Engineer: The surface our nanobody covers is a largely helical patch, edged by loops, on the death domain of Drosophila Tube. Numbering is sequential along each chain, with no antibody scheme.

The target is: YSRNTELRRVEDNDIYRLAKILDENSCWRKLMSIIPKGMDVQACSGAGCLNFPAEIKKGFKYTAQDVFQIDEAANRLPPDQSKSQMMIDEWKTSGKLNERPTVGVLLQLLVQAELFSAADFVALDF

The starting binder is: QLQLQESGPGLVKPSETLSLTCTVSGGSITSSGYFWGWIRQPPGKGLEWIGHIYRGRFAFYNPSLENRVTISVDTSKNQFSLKLSSVTAADTAVYYCARFGYYYSGGSYAKIDYRGQGTLVTVSS

The predicted pose of the binder on its target:
């Protein structure tokens, strides 16, 4: 995969392995909570890139209600259903054609959320 | 303590490739949670982000430079490098290698927590 590979193009087994990492301590909640409305998370501010990315459109894509809906949907399914898998499946297919998340965006958000085990898995084992 | 040191030619001819190496001591460039990269400061101007790389795998570049820049890693030497092709006088600057740490705080994302002393690169015929 490259940084520009869309998450929906990542093989199911790799997404499954990532989801298992994110299921630990409900880490998927932290990732979901910081996904921005816009997809330009790599923009640098002017004057030497000291705040990176420079400016994400204010606001987050998912609300606390959206997180709760993942919990509710999982409660209606067998207890081995991965909440992280459900969140990733929602996210990877969401948005318009030019707004779908990529491996590069995923990696950046994982590091921003301090989810380093997941970030390292994406960086080294994808 | 963590130290970063730039090395490379201080003079580059127009249309050629600028090449710099950063040697890191006191820490590993494969440490989790850090990006390693380059910034520059043209004379009389502010700092400009060039790009950075996570653990030798994914590089991210300033869009204005993306088609001319490559950042690479040599983990055996604990070094990372910058190549900037097709240089002009506008590429004359002090170049710094840096480690970028992460902050998430209401829209602020990353900042430089360590950088080298800088090396002046002049593009001139």
């Amino acid at each position: 995969y490259s940084r520009n590979t869309e998450l929906r193009r990542v093989e199911d087994n790799d997404i499954y392995r990532l989801a298992k990492i994110l299921d630990e301590n409900s880490c998927w909640r932290k990732l979901m909570s910081i996904i921005p409305k816009g997809m330009d998370v790599q923009a640098c501010s002017g004057a030497g890139c000291l705040n990176f990315p420079a400016e994400i459109k204010k606001g987050f894509k998912y609300t606390a209600q959206d997180v709760f809906q993942i919990d509710e949907a999982a409660n209606r399914l067998p207890p081995d259903q991965s909440k992280s898998q459900m969140m990733i499946d929602e996210w990877k297919t969401s948005g318009k054609l030019n707004e779908r998340p990529t491996v590069g965006v995923l990696l950046q958000l994982l590091v921003q959320a301090e989810l380093f085990s997941a970030a390292d898995f994406v960086a080294l084992d994808f | 303590q963590l130290q970063l040191q730039e090395s490379g030619p201080g003079l580059v001819k127009p249309s050629e490739t600028l090449s710099l190496t950063c040697t890191v001591s006191g820490g590993s460039i494969t440490s989790s949670g850090y990006f390693w990269g380059w910034i520059r400061q043209p004379p009389g101007k502010g700092l400009e982000w060039i790009g950075h790389i996570y653990r030798g795998r994914f590089a991210f570049y300033n869009p204005s430079l993306e088609n001319r820049v490559t950042i690479s890693v040599d983990t055996s030497k604990n070094q990372f490098s910058l190549k900037l092709s097709s240089v002009t006088a506008a590429d004359t600057a002090v170049y710094y290698c840096a480690r970028f740490g992460y902050y998430y705080s209401g829209g602020s994302y990353a900042k430089i927590d360590y950088r080298g002393q800088g090396t002046l690169v002049t593009v001139s015929s």

Analyst: All the structures and outcomes here are predictions from a model, and none has been tested experimentally.

Engineer: Take the best binder so far as the parent sequence. How does binding shift with glycine 33 to tyrosine in CDR1, plus tyrosine 54 to valine and alanine 59 to glutamine in CDR2? Gly33 grazes target Val111 and Phe116, and Ala59's backbone hydrogen-bonds to target Arg3. Tyr54 lies against target Leu107, Val111, Ala119 and Ala123 and hydrogen-bonds to Asp120.

Analyst: Predicted binding shifts sharply downward, and the mutant has no reliable placement. Valine probably cannot fill the tyrosine's site, though any of the three substitutions could contribute.

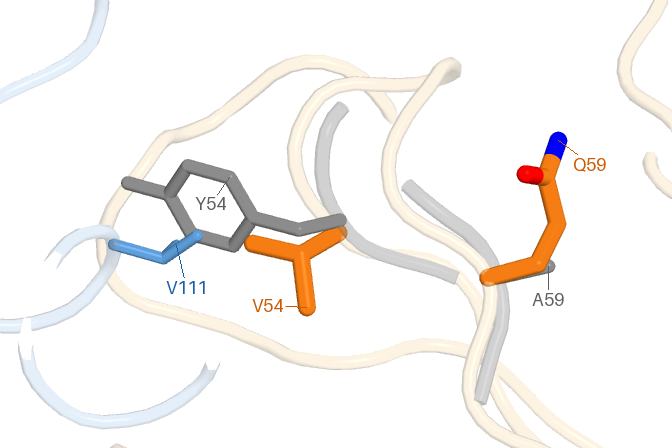
Tyrosine 54 to valine and alanine 59 to glutamine near target Val111, with the old binder overlaid on the new pose, old side chains gray, new ones orange and target residues blue. Each close-up shows one of several predicted models, with close polar atoms joined by dashes; the text goes by what most predictions agree on, which may be fewer bonds.

Engineer: Tighter or looser after tyrosine 54 to phenylalanine alone, removing the hydroxyl that bonds to target Asp120?

Analyst: Much looser, in the prediction, with no dependable pose. The ring remains, so the hydroxyl's hydrogen bond appears to be an anchor.

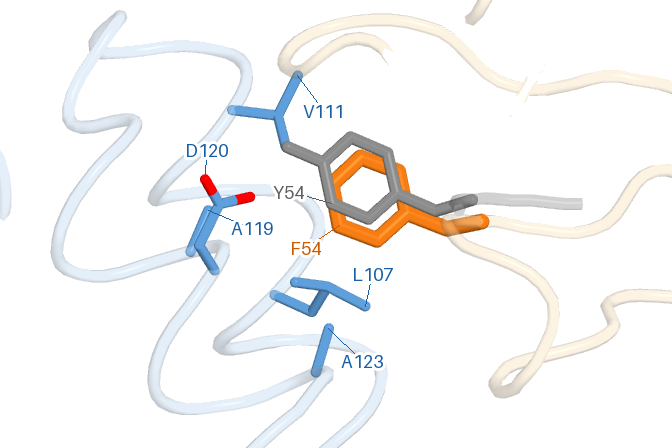
Tyrosine 54 to phenylalanine among target Leu107, Val111, Ala119, Asp120 and Ala123.

Engineer: Ser32 in CDR1 also hydrogen-bonds to target Asp120. Would serine 32 to histidine improve our hit?

Analyst: No, a predicted setback. The binder's placement becomes uncertain, perhaps because a ring fits poorly where a small hydroxyl meets the acid.

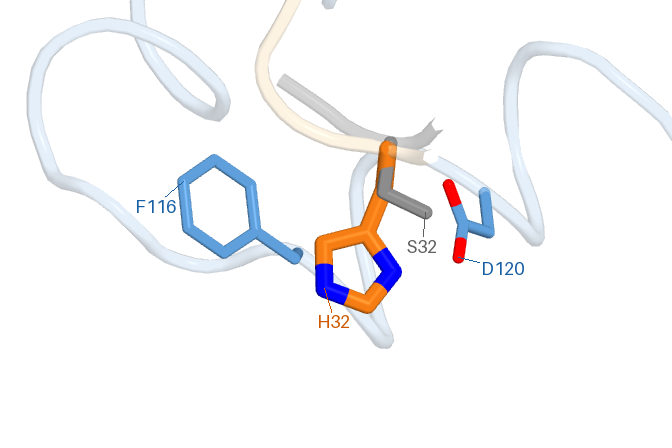
Serine 32 to histidine beside target Phe116 and Asp120.

Engineer: Is affinity enhanced by combining arginine 55 to glutamine, phenylalanine 58 to isoleucine and alanine 110 to leucine? In CDR2, Arg55 forms a salt bridge with target Asp120, and Phe58 touches target Ser2, Arg3, Val103, Leu107 and Ala123. Ala110 in CDR3 has no consistent partner.

Analyst: Yes, predicted affinity is greatly enhanced, and this becomes the parent sequence. In a shifted pose, Gln55 hydrogen-bonds to target Asp120 and touches Ala123 and Leu124. Ile58 meets target Arg3, Leu107 and Val122, while Leu110 brushes the target around Cys49. Better packing along the helices may explain it, but no substitution earns the credit alone.

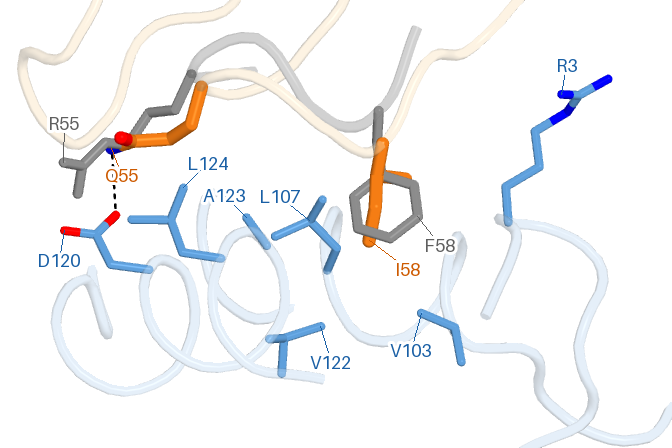
Phenylalanine 58 to isoleucine and arginine 55 to glutamine near target Arg3, Leu107, Asp120 and Leu124.

Engineer: Rate a CDR2 trio, glycine 56 to phenylalanine, alanine 59 to glutamate and phenylalanine 60 to leucine: helps, hurts, or neutral? Gly56 has no regular contact, Ala59 grazes target Arg3, and Phe60 covers target Arg3, Gly104, Leu107 and Gln108.

Analyst: It hurts modelled binding badly, leaving no trustworthy pose. Losing the flat ring or the glycine's flexibility could be responsible.

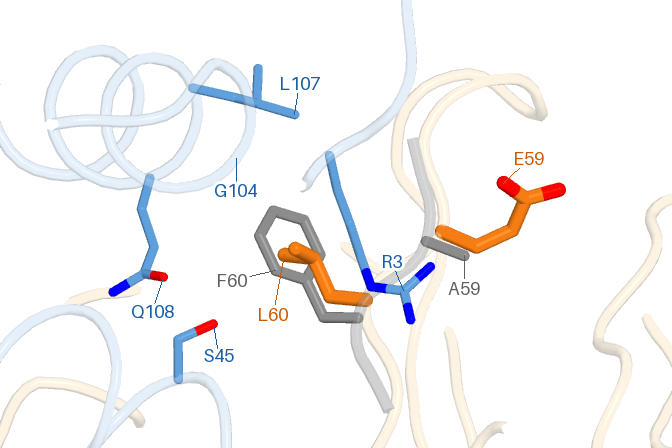
Phenylalanine 60 to leucine and alanine 59 to glutamate near target Arg3, Gly104 and Gln108.

Engineer: Arg57 in CDR2 touches target Ala123 and hydrogen-bonds to the backbone of target Leu124. Does binding shift with arginine 57 to methionine?

Analyst: It shifts far downward in the prediction. Met57 touches both residues, but the binder moves. Methionine's side chain cannot donate that hydrogen bond, which likely matters.

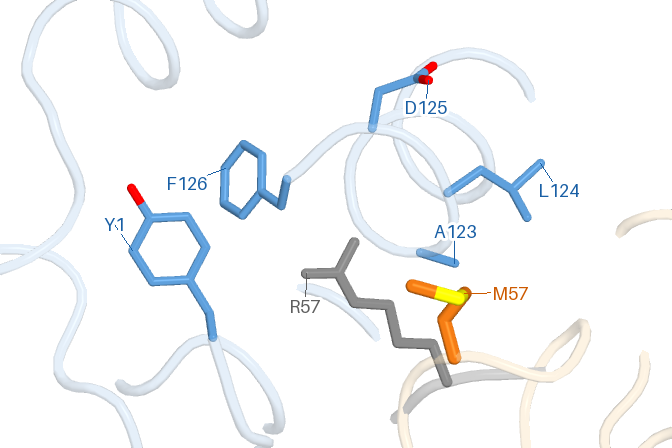
Arginine 57 to methionine beside target Ala123 and Leu124.

Engineer: Tighter or looser after phenylalanine 60 to lysine, replacing the ring over target Gly104 and Leu107?

Analyst: Far looser, as computed, and no convincing pose emerges. A positive charge probably suits neither this nonpolar patch nor the target's nearby Arg3.

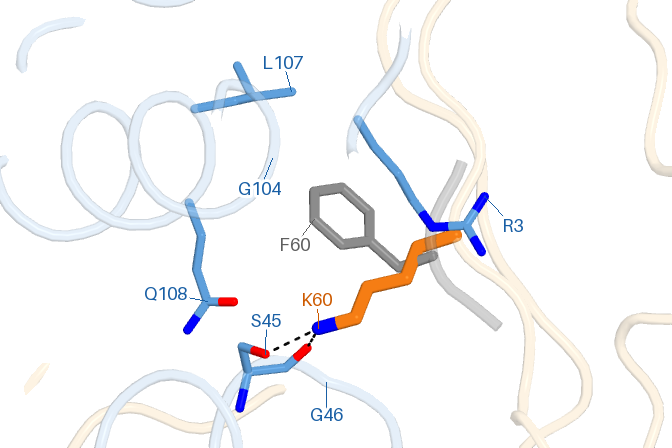
Phenylalanine 60 to lysine near target Arg3, Gly104, Leu107 and Gln108.

Engineer: Would serine 32 to histidine improve the current parent sequence? Here Ser32 touches target Phe116 as well as bonding to Asp120.

Analyst: No, the prediction is a probable setback. His32 keeps both contacts, but binder Tyr54 and Arg57 lose their hydrogen bonds to the target, suggesting that the added bulk disturbs CDR2.

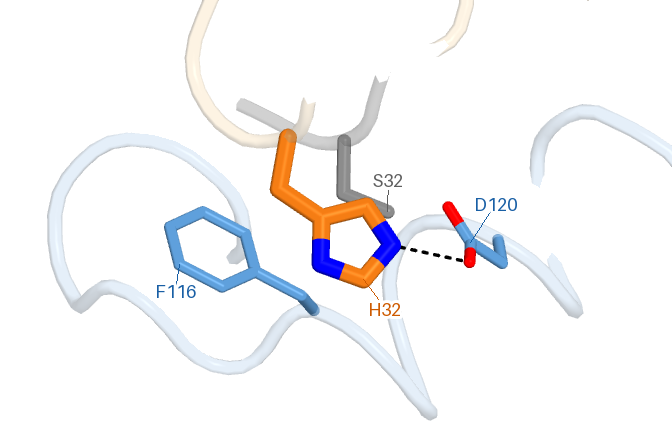
Serine 32 to histidine with target Phe116 and Asp120.

Engineer: Is affinity enhanced by threonine 30 to isoleucine, isoleucine 58 to phenylalanine and leucine 110 to alanine? Thr30 in CDR1 has no lasting contact, Ile58 meets target Arg3, Leu107 and Val122, and Leu110 skims the surface.

Analyst: No, expected affinity is diminished. The pose shifts, Phe58 regains its original contacts, Ile30 finds no partner, and binder Ser108 leaves target Gln112. This hints that Ile58, Leu110 or both are useful, even though phenylalanine touches more of the target.

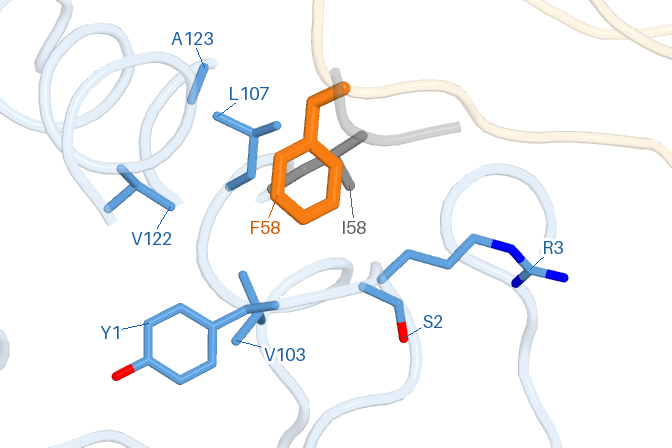
Isoleucine 58 to phenylalanine among target Ser2, Arg3, Val103, Leu107 and Ala123.

Engineer: Gly101 in CDR3 makes no stable target contact. How do you rate glycine 101 to arginine?

Analyst: It helps predicted binding and joins the parent sequence. Arg101 has no consistent partner either, although binder Tyr54 and Gln55 now press against target Asp120. The effect may be indirect, as the contacts offer no clear cause.

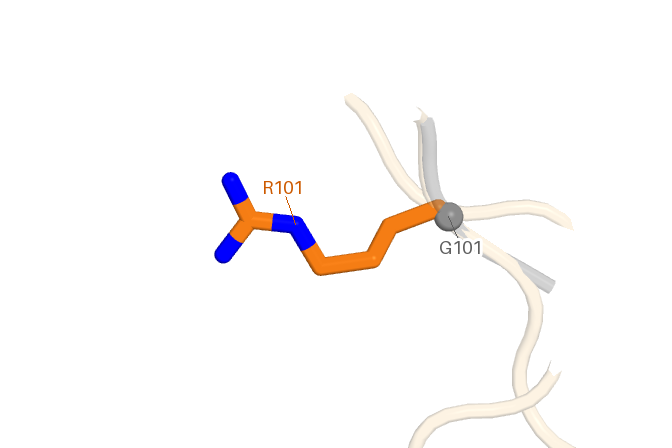
Glycine 101 to arginine, with no target residue near enough to draw.

Engineer: Can you tell me how binding shifts with serine 32 to arginine, where the serine meets target Phe116 and Asp120?

Analyst: Steeply downward, by prediction. Arg32 gains a salt bridge to target Asp120, but the pose moves and binder Tyr54 loses its hydrogen bond there. As with histidine, a larger residue seems to compete with the tyrosine.

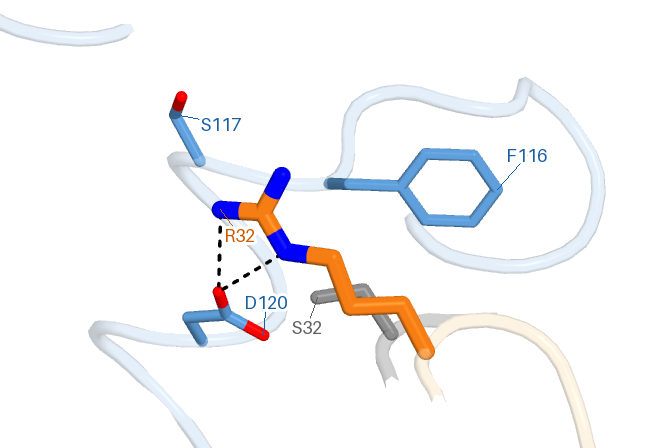
Serine 32 to arginine beside target Phe116, Ser117 and Asp120.

Engineer: Gln55 hydrogen-bonds to target Asp120 and rests against it, Ala123 and Leu124. Tighter or looser after glutamine 55 to arginine?

Analyst: Looser, in the model. The salt bridge returns, but the pose shifts and Arg55 misses target Ala123 and Leu124. In this parent sequence, charge pairing apparently fails to repay the lost packing.

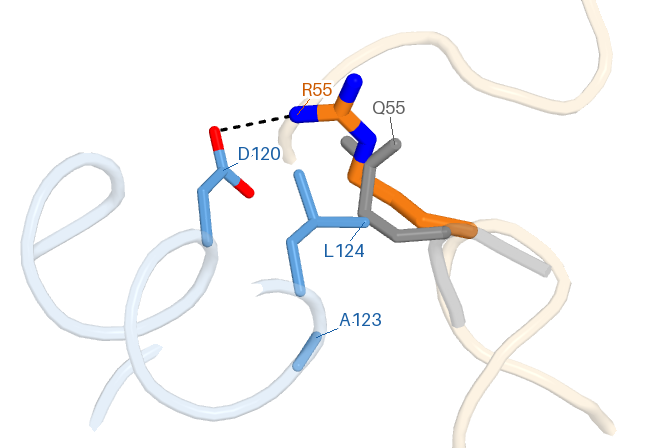
Glutamine 55 to arginine beside target Asp120, Ala123 and Leu124.

Engineer: Would a mutant with isoleucine 58 to tyrosine, serine 108 to glutamine and tyrosine 109 to leucine improve our hit? Ile58 now touches target Arg3, Leu107 and Ala123. In CDR3, Ser108 hydrogen-bonds to target Gln112, and Tyr109 touches target Asn51.

Analyst: No, a computed setback. The binder docks differently, with Tyr58 bonding to target Asp120, binder Gln108 reaching target Ile34, and binder Leu109 touching target Asn51 and Glu55. Tyr58 may compete for Tyr54's usual site, but its effect is not isolated.

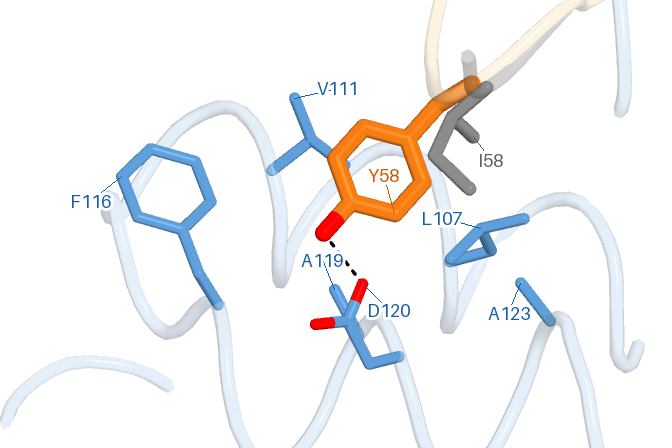
Isoleucine 58 to tyrosine near target Val111, Phe116 and Asp120, with the old binder overlaid on the new pose.

Engineer: Is affinity enhanced by phenylalanine 100 to valine, serine 108 to glycine and leucine 110 to threonine, all in CDR3? Phe100 leans on target Leu50, Ser108 bonds to target Gln112, and Leu110 grazes target Cys49 through Asn51.

Analyst: No, predicted affinity is slightly diminished. Val100 loses contact, Gly108 only brushes the target, and Thr110 meets target Phe52. New contacts in the shifted pose may partly offset the losses.

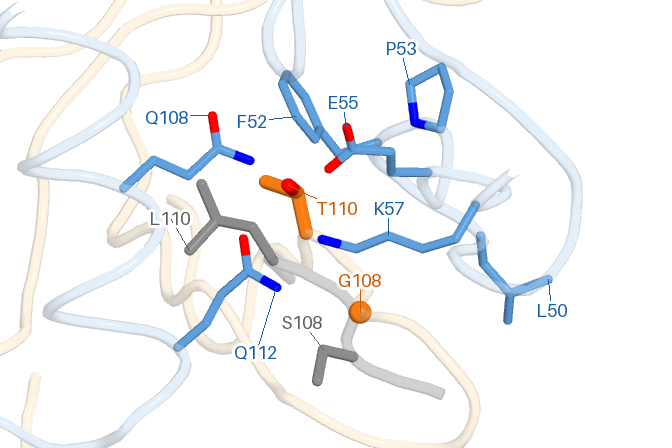
Leucine 110 to threonine and serine 108 to glycine near target Leu50, Phe52 and Gln112.

Engineer: Rate phenylalanine 60 to tyrosine, serine 108 to asparagine and lysine 111 to asparagine together. Phe60 covers the patch around target Gly104, Ser108 meets target Gln112, and CDR3's Lys111 touches target Cys49.

Analyst: It probably hurts modelled binding. Tyr60 adds a hydrogen bond to target Gly104's backbone and Asn108 keeps the bond to target Gln112. However, the pose moves, Asn111 loses contact, and binder Tyr102 leaves target Val111 and Gln112, which may outweigh the added bond.

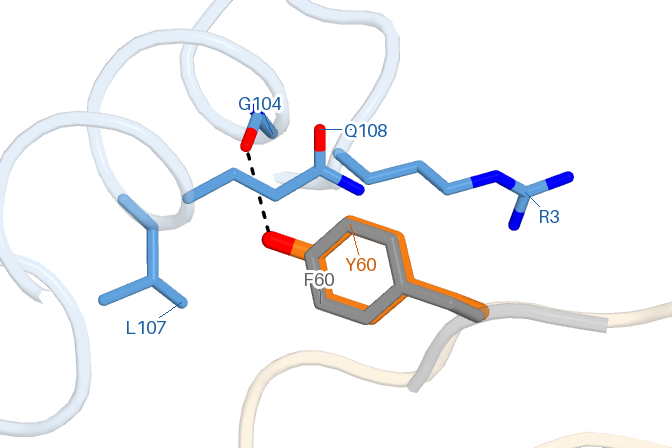
Phenylalanine 60 to tyrosine among target Arg3, Gly104, Leu107 and Gln108.

Engineer: How does binding shift, if at all, with phenylalanine 100 to tryptophan, enlarging the ring on target Leu50?

Analyst: It doesn't shift appreciably in the prediction, so the parent sequence stays. Trp100 hydrogen-bonds to target Cys49's backbone, while binder Tyr54 and Gln55 lose packing against target Asp120. These changes may cancel.

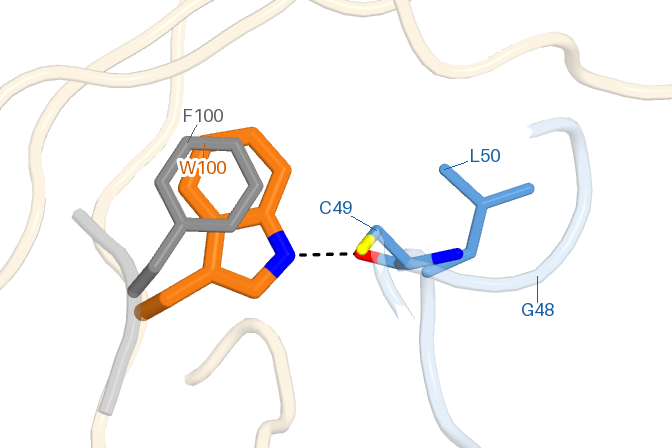
Phenylalanine 100 to tryptophan beside target Gly48, Cys49 and Leu50.

Engineer: Tyr104 in CDR3 rests on target Gln112 and hydrogen-bonds to its backbone. Tighter or looser after tyrosine 104 to histidine?

Analyst: Slightly tighter, as modelled, making this the parent sequence. His104 keeps those contacts and adds target Glu114, though binder Ser108 loses its hydrogen bond. The smaller polar ring may suit this acidic edge.

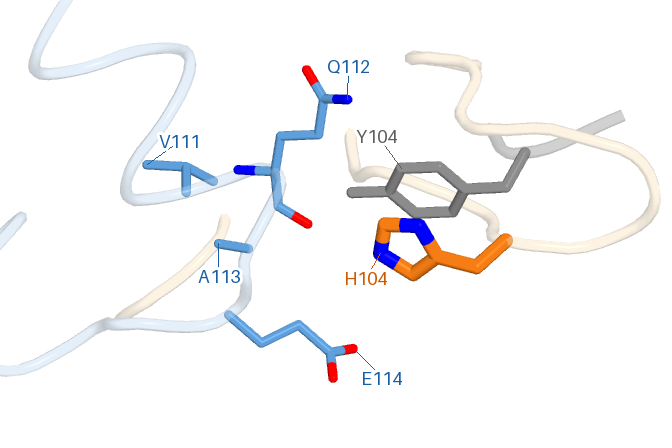
Tyrosine 104 to histidine beside target Gln112 and Glu114.

Engineer: With Gln55 still against target Asp120, Ala123 and Leu124, would glutamine 55 to arginine improve this parent sequence?

Analyst: No, it's predicted to be a lateral change, and Gln55 stays. Arg55 again trades packing for a salt bridge as the pose shifts. The cost of that trade seems to depend on the surrounding sequence.

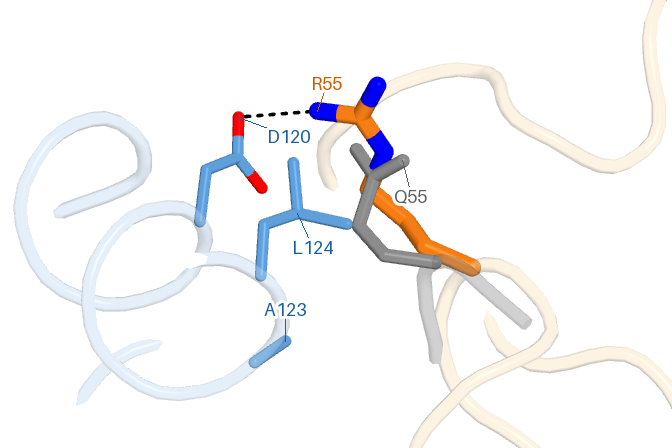
Glutamine 55 to arginine with target Asp120, Ala123 and Leu124.

Engineer: Which design comes out best overall?

Analyst: The one with arginine 55 to glutamine, phenylalanine 58 to isoleucine, glycine 101 to arginine, tyrosine 104 to histidine and alanine 110 to leucine. It is predicted to bind far better than the start, with a confidently modelled interface.

Its sequence is: QLQLQESGPGLVKPSETLSLTCTVSGGSITSSGYFWGWIRQPPGKGLEWIGHIYQGRIAFYNPSLENRVTISVDTSKNQFSLKLSSVTAADTAVYYCARFRYYHSGGSYLKIDYRGQGTLVTVSS

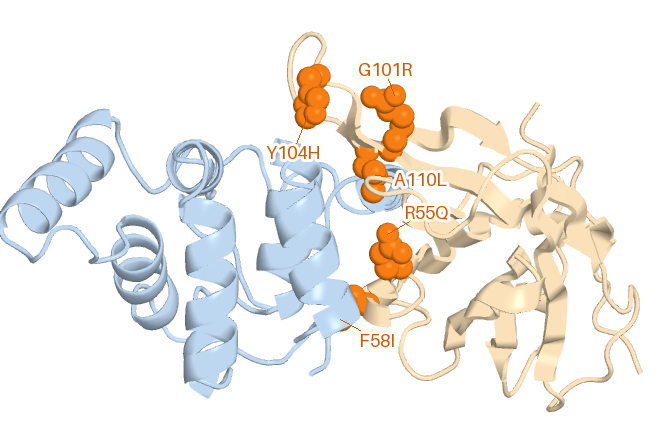
The final complex, with the target pale blue, the binder pale orange and side chains that differ from the start as orange spheres.

Engineer: So what does this target want from a binder?

Analyst: The predictions favor hydrogen-bond donors around target Asp120: a small Ser32, Tyr54 with its hydroxyl, and Gln55, where arginine at best ties. They favor nonpolar cover around target Leu107, from Tyr54, Ile58 and the ring of Phe60, with Arg57 bonding to the backbone of target Leu124. CDR3 appears more forgiving, with a preference for Arg101 and a slight one for His104.

They disfavor bulk at binder position 32, lysine at 60, and removing the donor at 54 or 57. In these models, a new salt bridge is a poor bargain when it displaces the tyrosine's bond to target Asp120.